How does a small helical protein grip a site where aromatic rings, charged side chains and exposed backbone lie side by side? It has to bury nonpolar surface while replacing the hydrogen bonds that polar groups make with water. Here the target is an N-acetyltransferase domain-containing protein, and the binder is an 85-residue minibinder.

Target sequence: MIEFRDARRADIDAMVDVQNAIHRAGLRSSQSDAAFVEERYFDPEHSIACTVADRDGVVVGFQSLKRAWPGNPYGVDEGWGIIGTHIDPEVGRSGIGRSLFARTLAAAEAAGLRHIDATIGADNAPALAYYAAMGFAPYRDGVEAIPHRLDL

Starting binder: SSYDLRKADLNVNVPMTPEQRRVFDRFKAVVEQAIKEGKTLGDVLSQFTLKEYTALFAVLKEMGKKSEQSKELFRYAQFEFAKNN

Structure prediction before any mutation:
């Protein structure tokens, strides 16, 4: 049984474990820690939503949605959504990503977003395939990282 | 992938606010140490908060307008930042 629910501060260590599993798979540049997770995903100023996938008491993935601010380091236009998806690679293709996105999309619509950016590493084939399946499309050129968007 | 930190041009003169100067000066020091320790650009960037990235990336972007080495640094910094999102 997988439950999709809002992330809580009690989830921080599990979220770190997910990100470090992704790092061990070569799909993140650096290891994560509790301070990183708290700063990035429990930020009341910019966070719109953060959903975890809880499989039998074990967090196996999460997805964050932020509202872009002026000059943000993601390079996203002010007021757009910024999405990030983190799923334990060992869980595989189990539909978790699609279910995470259903909640994130509902939150994006409730927040009145017109666009969501997903900027994806050109070497990240799983993420490229995932976001295409969710309806994102490239919207400007990129070499190492390719900006994609979903229009609402 | 792997950006060679030794290629970074960090001596390009651009206007900075006091906050940008503080963050950029720290970035320079962290890069210098990372080169000595054999660490990566990703390792450097993991030491900065979202607020600090806003200031840092504003500086790196302006430097990239004046130097190709700085432009390359900025593109790789954006890539490493996006890869961790």
């Amino acid at each position: 049984m997988i439950e999709f629910r809002d992330a809580r501060r009690a989830d921080i260590d599990a979220m770190v474990d997910v990100q470090n599993a992704i790092h061990r798979a070569g799909l993140r540049s650096s290891q994560s820690d509790a301070a990183f997770v708290e700063e990035r995903y429990f930020d009341p100023e910019h966070s719109i939503a953060c959903t975890v996938a809880d499989r039998d008491g074990v967090v196996v993935g999460f997805q964050s949605l932020k509202r872009a601010w002026p000059g943000n380091p993601y390079g996203v236009d002010e007021g757009w959504g910024i999405i990030g998806t983190h799923i334990d690679p060992e869980v595989g293709r189990s539909g978790i990503g699609r279910s995470l996105f259903a909640r994130t999309l509902a939150a994006a619509e409730a927040a009145g977003l017109r666009h969501i950016d997903a900027t994806i590493g050109a070497d990240n084939a799983p993420a490229l395939a995932y976001y295409a399946a969710m309806g994102f499309a490239p919207y400007r050129d990129g070499v190492e990282a390719i900006p994609h968007r979903l229009d609402l | 992938s792997s950006y060679d930190l030794r290629k970074a041009d960090l001596n390009v003169n651009v206007p900075m606010t006091p906050e940008q100067r503080r963050v950029f000066d720290r970035f320079k020091a962290v890069v210098e140490q990372a080169i000595k320790e054999g660490k990566t650009l990703g390792d450097v960037l993991s030491q900065f908060t979202l607020k600090e990235y806003t200031a840092l990336f504003a500086v790196l972007k302006e430097m990239g307008k004046k130097s190709e080495q700085s432009k390359e640094l900025f593109r790789y910094a954006q890539f490493e930042f996006a890869k961790n999102n």

All structures and binding outcomes here are computed, and none has been checked by experiment. Each step is compared with the incumbent, the best design so far. Mutations are always in the binder, and the partners a binder residue touches are always the target's.

F81 rests against target R40, P73 and Y74. Would skipping F81I mean missing a better binder? Yes, predicted binding improves, and this variant becomes the incumbent. I81 keeps P73 and Y74, while binder F48 and Y53 gain hydrogen bonds to R40. Removing the ring may free that arginine for polar partners.

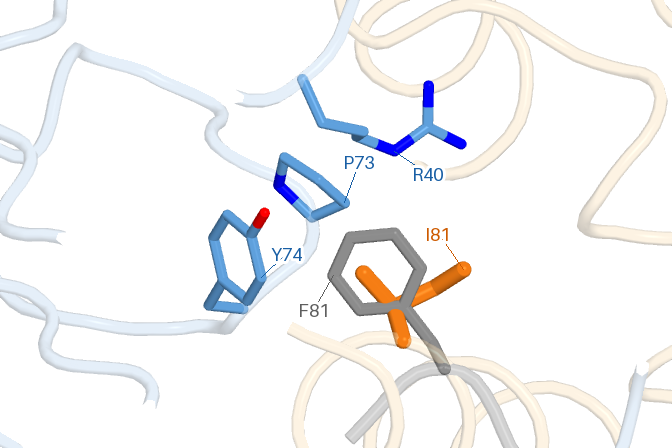
F81I with target R40, P73 and Y74, showing the old side chain in gray, the new in orange and target residues in blue. Each close-up shows one of several predicted models, with close polar atoms joined by dashes; some don't hold up in repeat predictions, and the text doesn't count them.

A82 sits against target T119. Is binding preserved with A82I? No, predicted binding falls sharply, and the binder cannot be placed reliably. A rigid, β-branched side chain may fit poorly here.

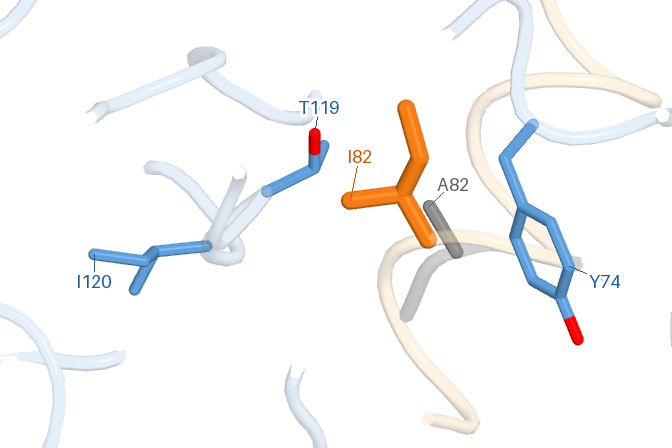
A82I overlaid on the incumbent's pose, with target Y74, T119 and I120.

L50 contacts target E39, R40, W69 and Y74, T54 hydrogen-bonds to W69, and Q78 grazes P73 to G75. Would L50A, T54W and Q78A give a firmer hold? No, the predicted hold is far weaker, with no dependable pose. Lost leucine packing or tryptophan crowding could contribute.

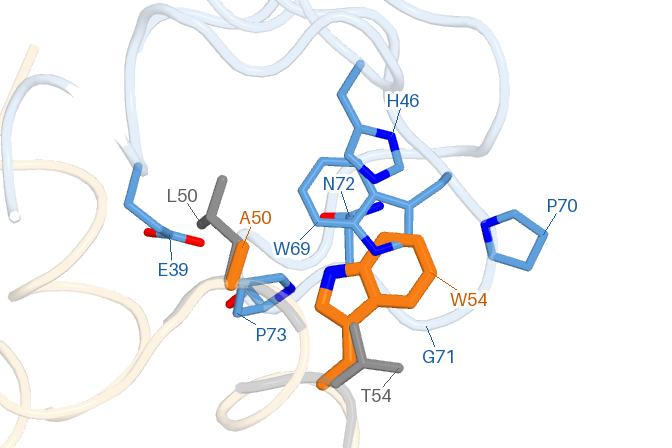
L50A and T54W overlaid on the incumbent's pose, with target E39, W69 and G71.

S1 grazes target E144, G42 skims S29 and S30, and Y76 leans on V143 and E144. Are S1Q, G42N and Y76H predicted to strengthen or weaken binding? They are predicted to weaken it. N42 hydrogen-bonds to S30, but Q1 has no stable partner and H76 hardly reaches E144. Lost packing may outweigh the new bond.

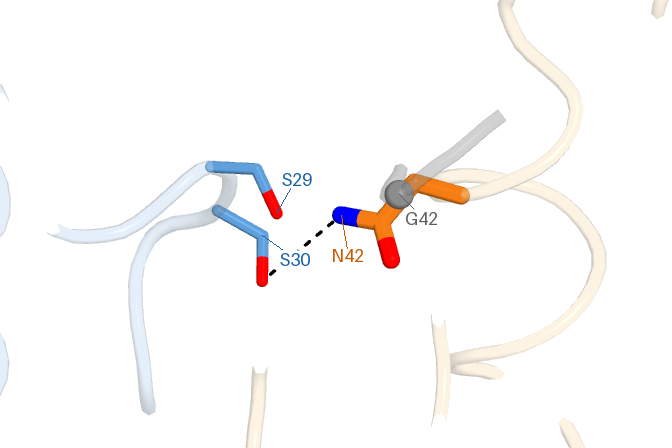
G42N with target S29 and S30.

Q78 lightly touches target P73, Y74 and G75. What affinity change is expected from Q78F? A decrease is expected. F78 settles against Y74, but binder Y76 loses its packing with E144, suggesting that the ring shifts the helix they share.

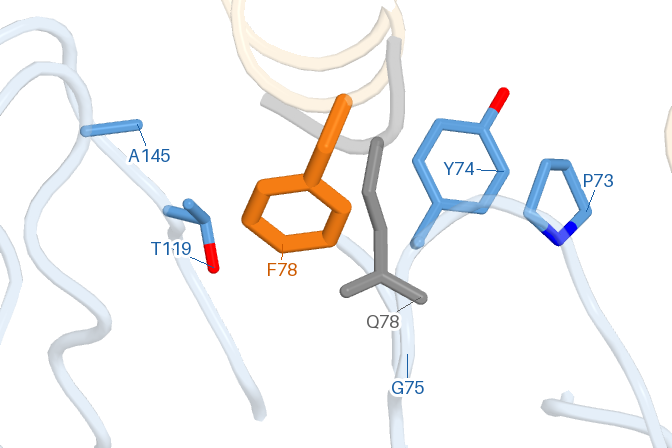
Q78F with target P73, Y74 and G75.

The F48 backbone bonds to target R40, Y76 contacts V143 and E144, and A82 meets T119. Would omitting F48L, Y76W and A82E forfeit a better binder? No, predicted binding is about the same, so the incumbent stays. L48 keeps the backbone bond, W76 disengages, and E82 still meets T119. Position 82 apparently accepts a longer, flexible side chain in this company.

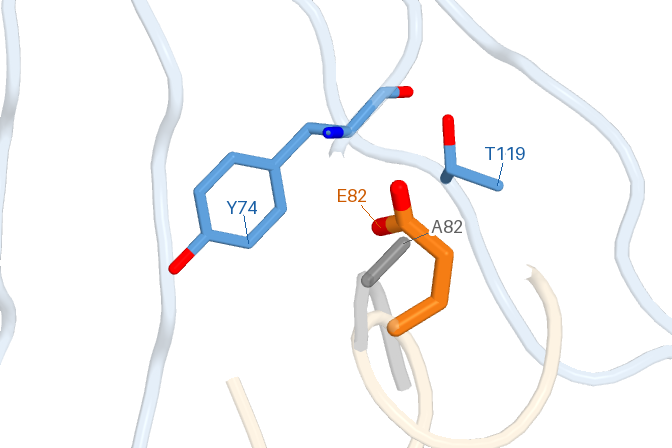
A82E with target Y74 and T119.

L50 nestles among target E39, R40, W69 and Y74, while N85 hydrogen-bonds to K66, Y74, I83 and H86. Is binding preserved with L50G and N85M? No, it is predicted to decline. G50 retains only its backbone bond to E39. M85 lies against target Y74 and I82 and bonds only through its backbone, to Y41 and H86. Either mutation could be responsible.

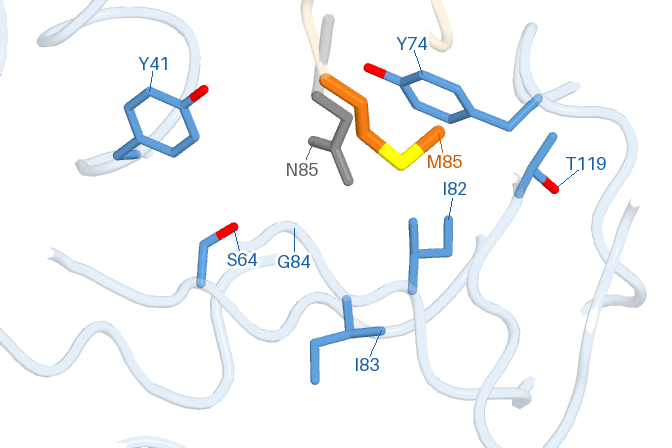
N85M with target Y41, Y74 and I82.

L45 grazes target R40, Q78 skims P73 to G75, and N85 holds its hydrogen-bond network. Would L45W, Q78I and N85F tighten the grip? No, the modelled grip is much weaker, and no reliable pose emerges. Added bulk and lost polar bonds are both plausible causes.

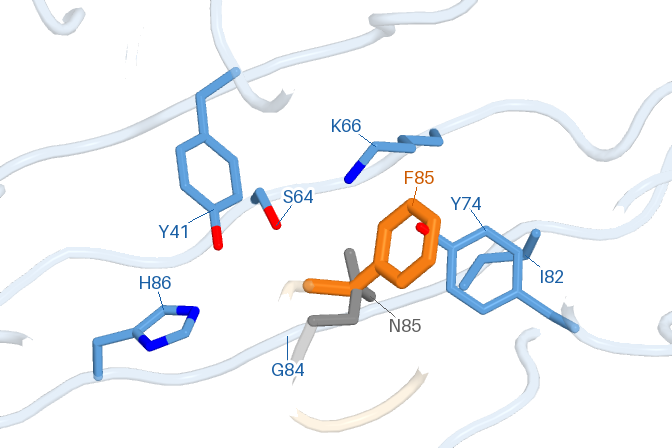
N85F overlaid on the incumbent's pose, with target K66, Y74 and H86.

T40 only brushes target S29. Is T40Q predicted to strengthen or weaken binding? Neither, and the incumbent stays. Q40 finds no lasting partner, so this loop position probably contributes little.

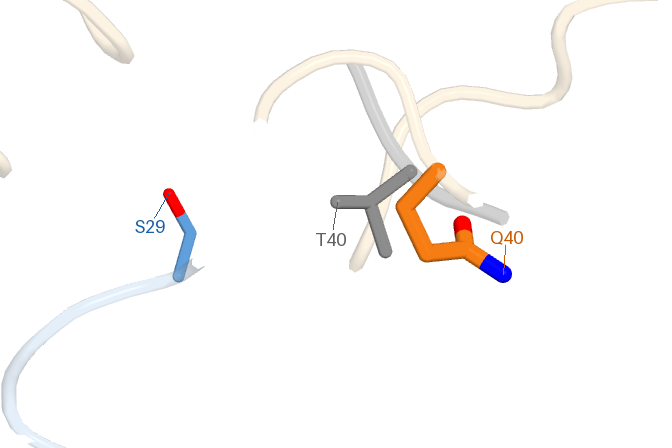
T40Q with target S29.

S46 skims target S30 and F36, K51 grazes E39, and N85 bonds to K66, Y74, I83 and H86. What affinity change is expected from S46L, K51Y and N85M? A large decrease is predicted. The pose is too uncertain to read contacts from, though losing the asparagine amide is again a suspect.

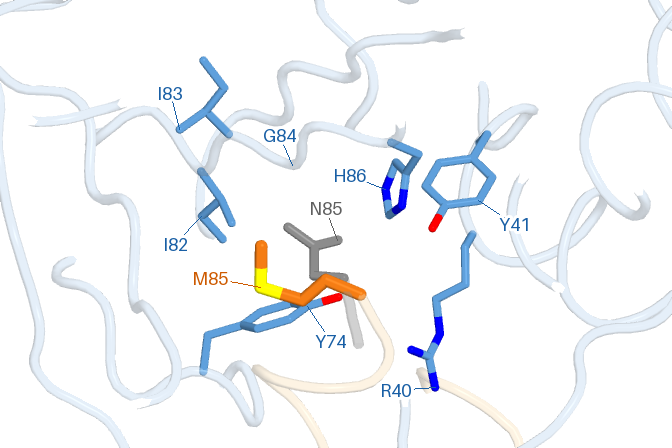
N85M with target Y41, Y74, I83 and H86.

T49 rests on target E39. Would dropping T49S mean missing a better binder? No, predicted binding is about level, and the incumbent remains. S49 keeps the contact, so the threonine methyl seems dispensable.

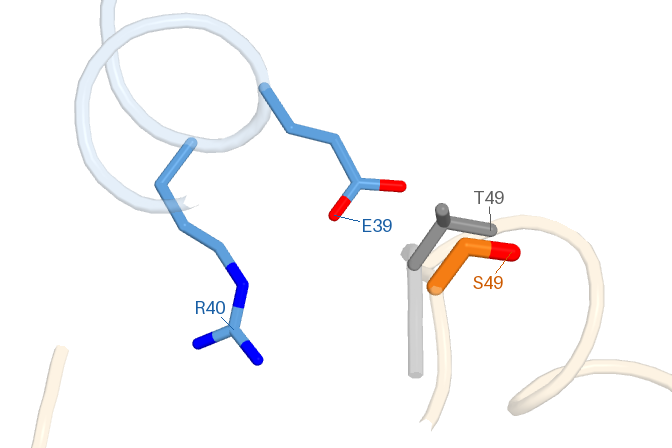
T49S with target E39 and R40.

The N85 side chain bonds to target K66, Y74 and the I83 backbone. Is binding preserved with N85V alone? No, predicted binding is reduced. V85 touches Y74 and makes a backbone bond to Y41, but its side chain cannot hydrogen-bond. This single mutation suggests that the amide matters.

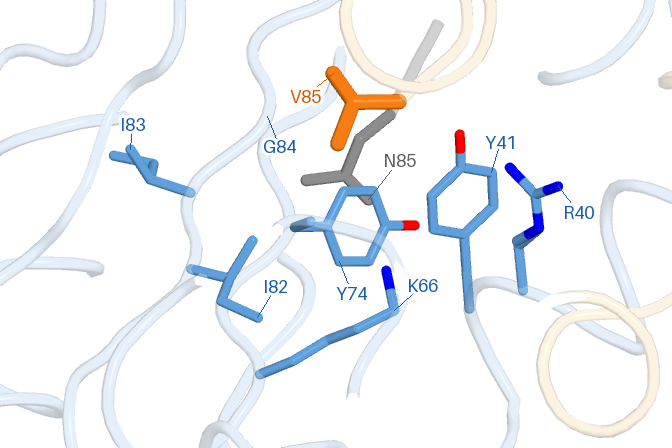
N85V with target Y41, K66, Y74 and I83.

S2 brushes target E144, and N85 lies against Y74 amid its polar partners. Would S2Y and N85L hold the target more firmly? No, far less firmly in the prediction. Y2 has no stable contact, while L85 fits against target Y74, I82 and G84. Extra nonpolar contact apparently cannot replace the amide's bonds, although S2Y may share the blame.

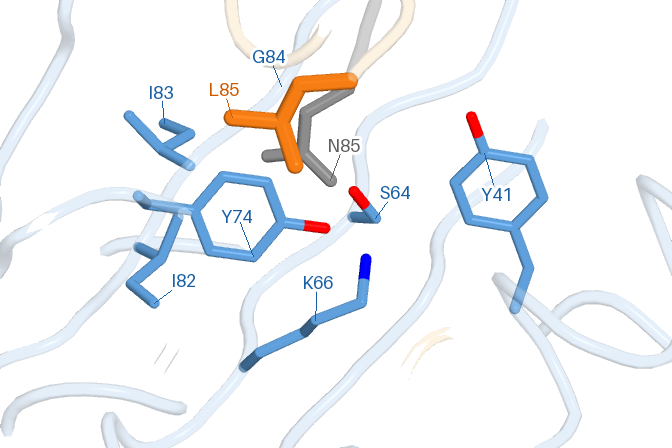
N85L with target Y74, I82 and G84.

S46 lightly touches target S30 and F36, and F79 covers G142, V143 and A145. Are S46Q and F79S predicted to strengthen or weaken binding? They are predicted to strengthen it greatly, and both enter the incumbent. Q46 bonds to the Q31 backbone and rests on F36, S79 bonds to the V143 and A145 backbone, and binder D43 gains a bond to S30. Satisfying exposed backbone probably helps, but neither mutation is tested alone.

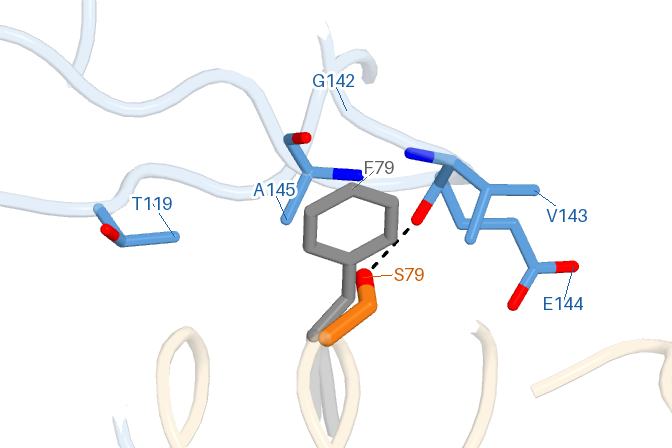
F79S with target G142, V143, E144 and A145.

S2 now hydrogen-bonds to target E144, G42 grazes S30, and Q78 lies on Y74 and G75. What affinity change is expected from S2R, G42L and Q78Y? A steep drop is expected. R2 keeps a backbone bond to E144, L42 meets S29, and Y78 adds P73. However, binder D43 and Q46 lose their recently gained contacts, perhaps displaced by the added bulk.

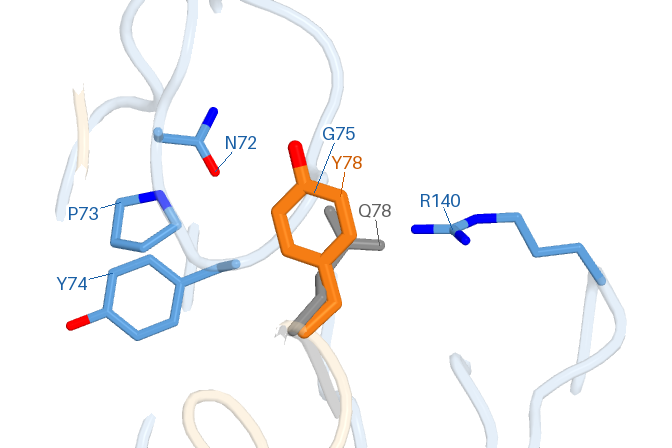
Q78Y with target P73, Y74 and G75.

S2 bonds to target E144, Y53 bonds to R40 and touches P73, and Q69 has no regular partner. Would passing over S2A, Y53L and Q69P mean missing a better binder? Yes, predicted binding improves, and all three are carried forward. A2 keeps the backbone bond to E144, L53 keeps only P73, and P69 stays out of contact. Binder D43 adds a backbone bond to S30 and T54 meets G71, but the contacts do not clearly explain the gain.

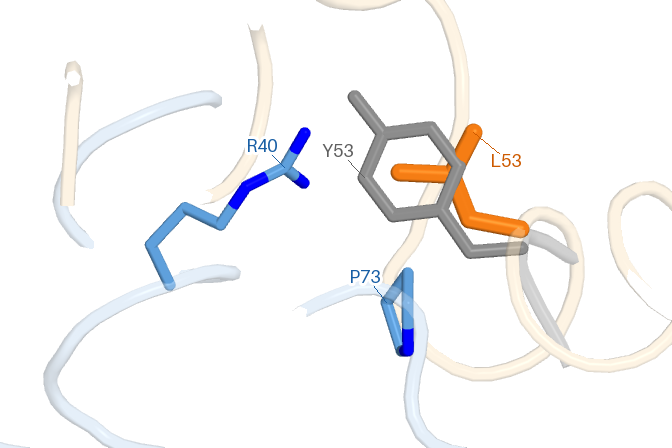
Y53L with target R40 and P73.

L45 brushes target R40, L53 rests on P73, and N84 bonds to R28 and S29. Is binding preserved with L45R, L53K and N84Q? No, computed binding drops heavily. Q84 still bonds to R28 and S29, but R45 and K53 both bring positive charge near R40, and binder D43 loses its bonds to S30. Repulsion is a likely contributor.

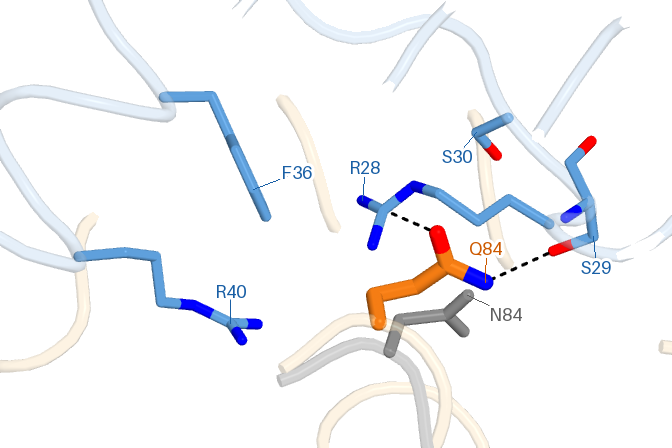
N84Q with target R28, S29 and S30.

T54 bonds to target W69 and touches G71, F57 leans on P73, and N84 bonds to R28 and S29. Would T54S, F57W and N84E give a firmer hold? No, the predicted hold is weaker. S54 and W57 bond to the backbone of G71 and P73 respectively, and E84 forms a salt bridge with R40. These gains may not repay the bonds given up at W69 and S29 or the packing lost by binder Q78.

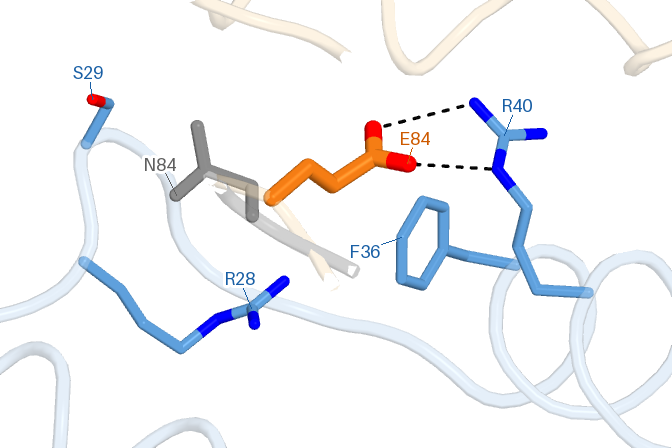
N84E with target R28, S29, F36 and R40.

The best design of the series carries S2A, S46Q, Y53L, Q69P, F79S and F81I. It is predicted to bind far better than the start, with a confidently modelled interface.

Final binder: SAYDLRKADLNVNVPMTPEQRRVFDRFKAVVEQAIKEGKTLGDVLQQFTLKELTALFAVLKEMGKKSEPSKELFRYAQSEIAKNN

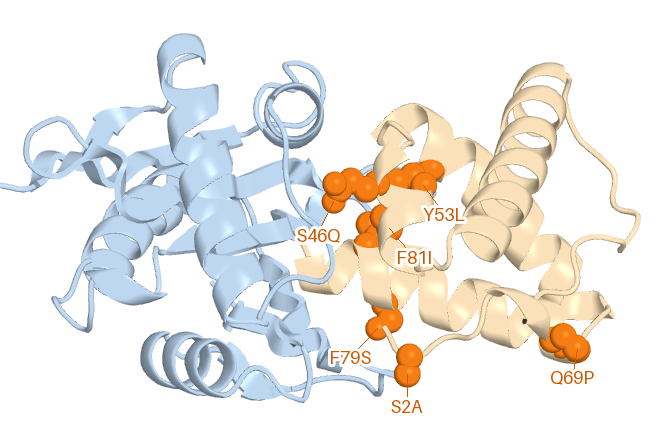
The final complex, with the target in pale blue, the binder in pale orange and side chains that differ from the start as orange spheres.

The predictions favor nonpolar side chains over the target's W69, P73 and Y74, supplied by binder L50, L53, F57 and I81, with isoleucine preferred to phenylalanine at 81. Around that patch they favor hydrogen bonding: binder D43, Q46 and N84 along the target's R28 to Q31 loop, T54 at W69, and S79 at the backbone around A145. The terminal N85 offers its amide to target K66 and the I83 backbone, and every variant with a nonpolar replacement fares worse.

The predictions disfavor isoleucine at binder position 82 and aromatic rings at 78. Less certainly, since these mutations come in combinations, they also argue against trimming L50 and against placing positive charge beside the target's R40.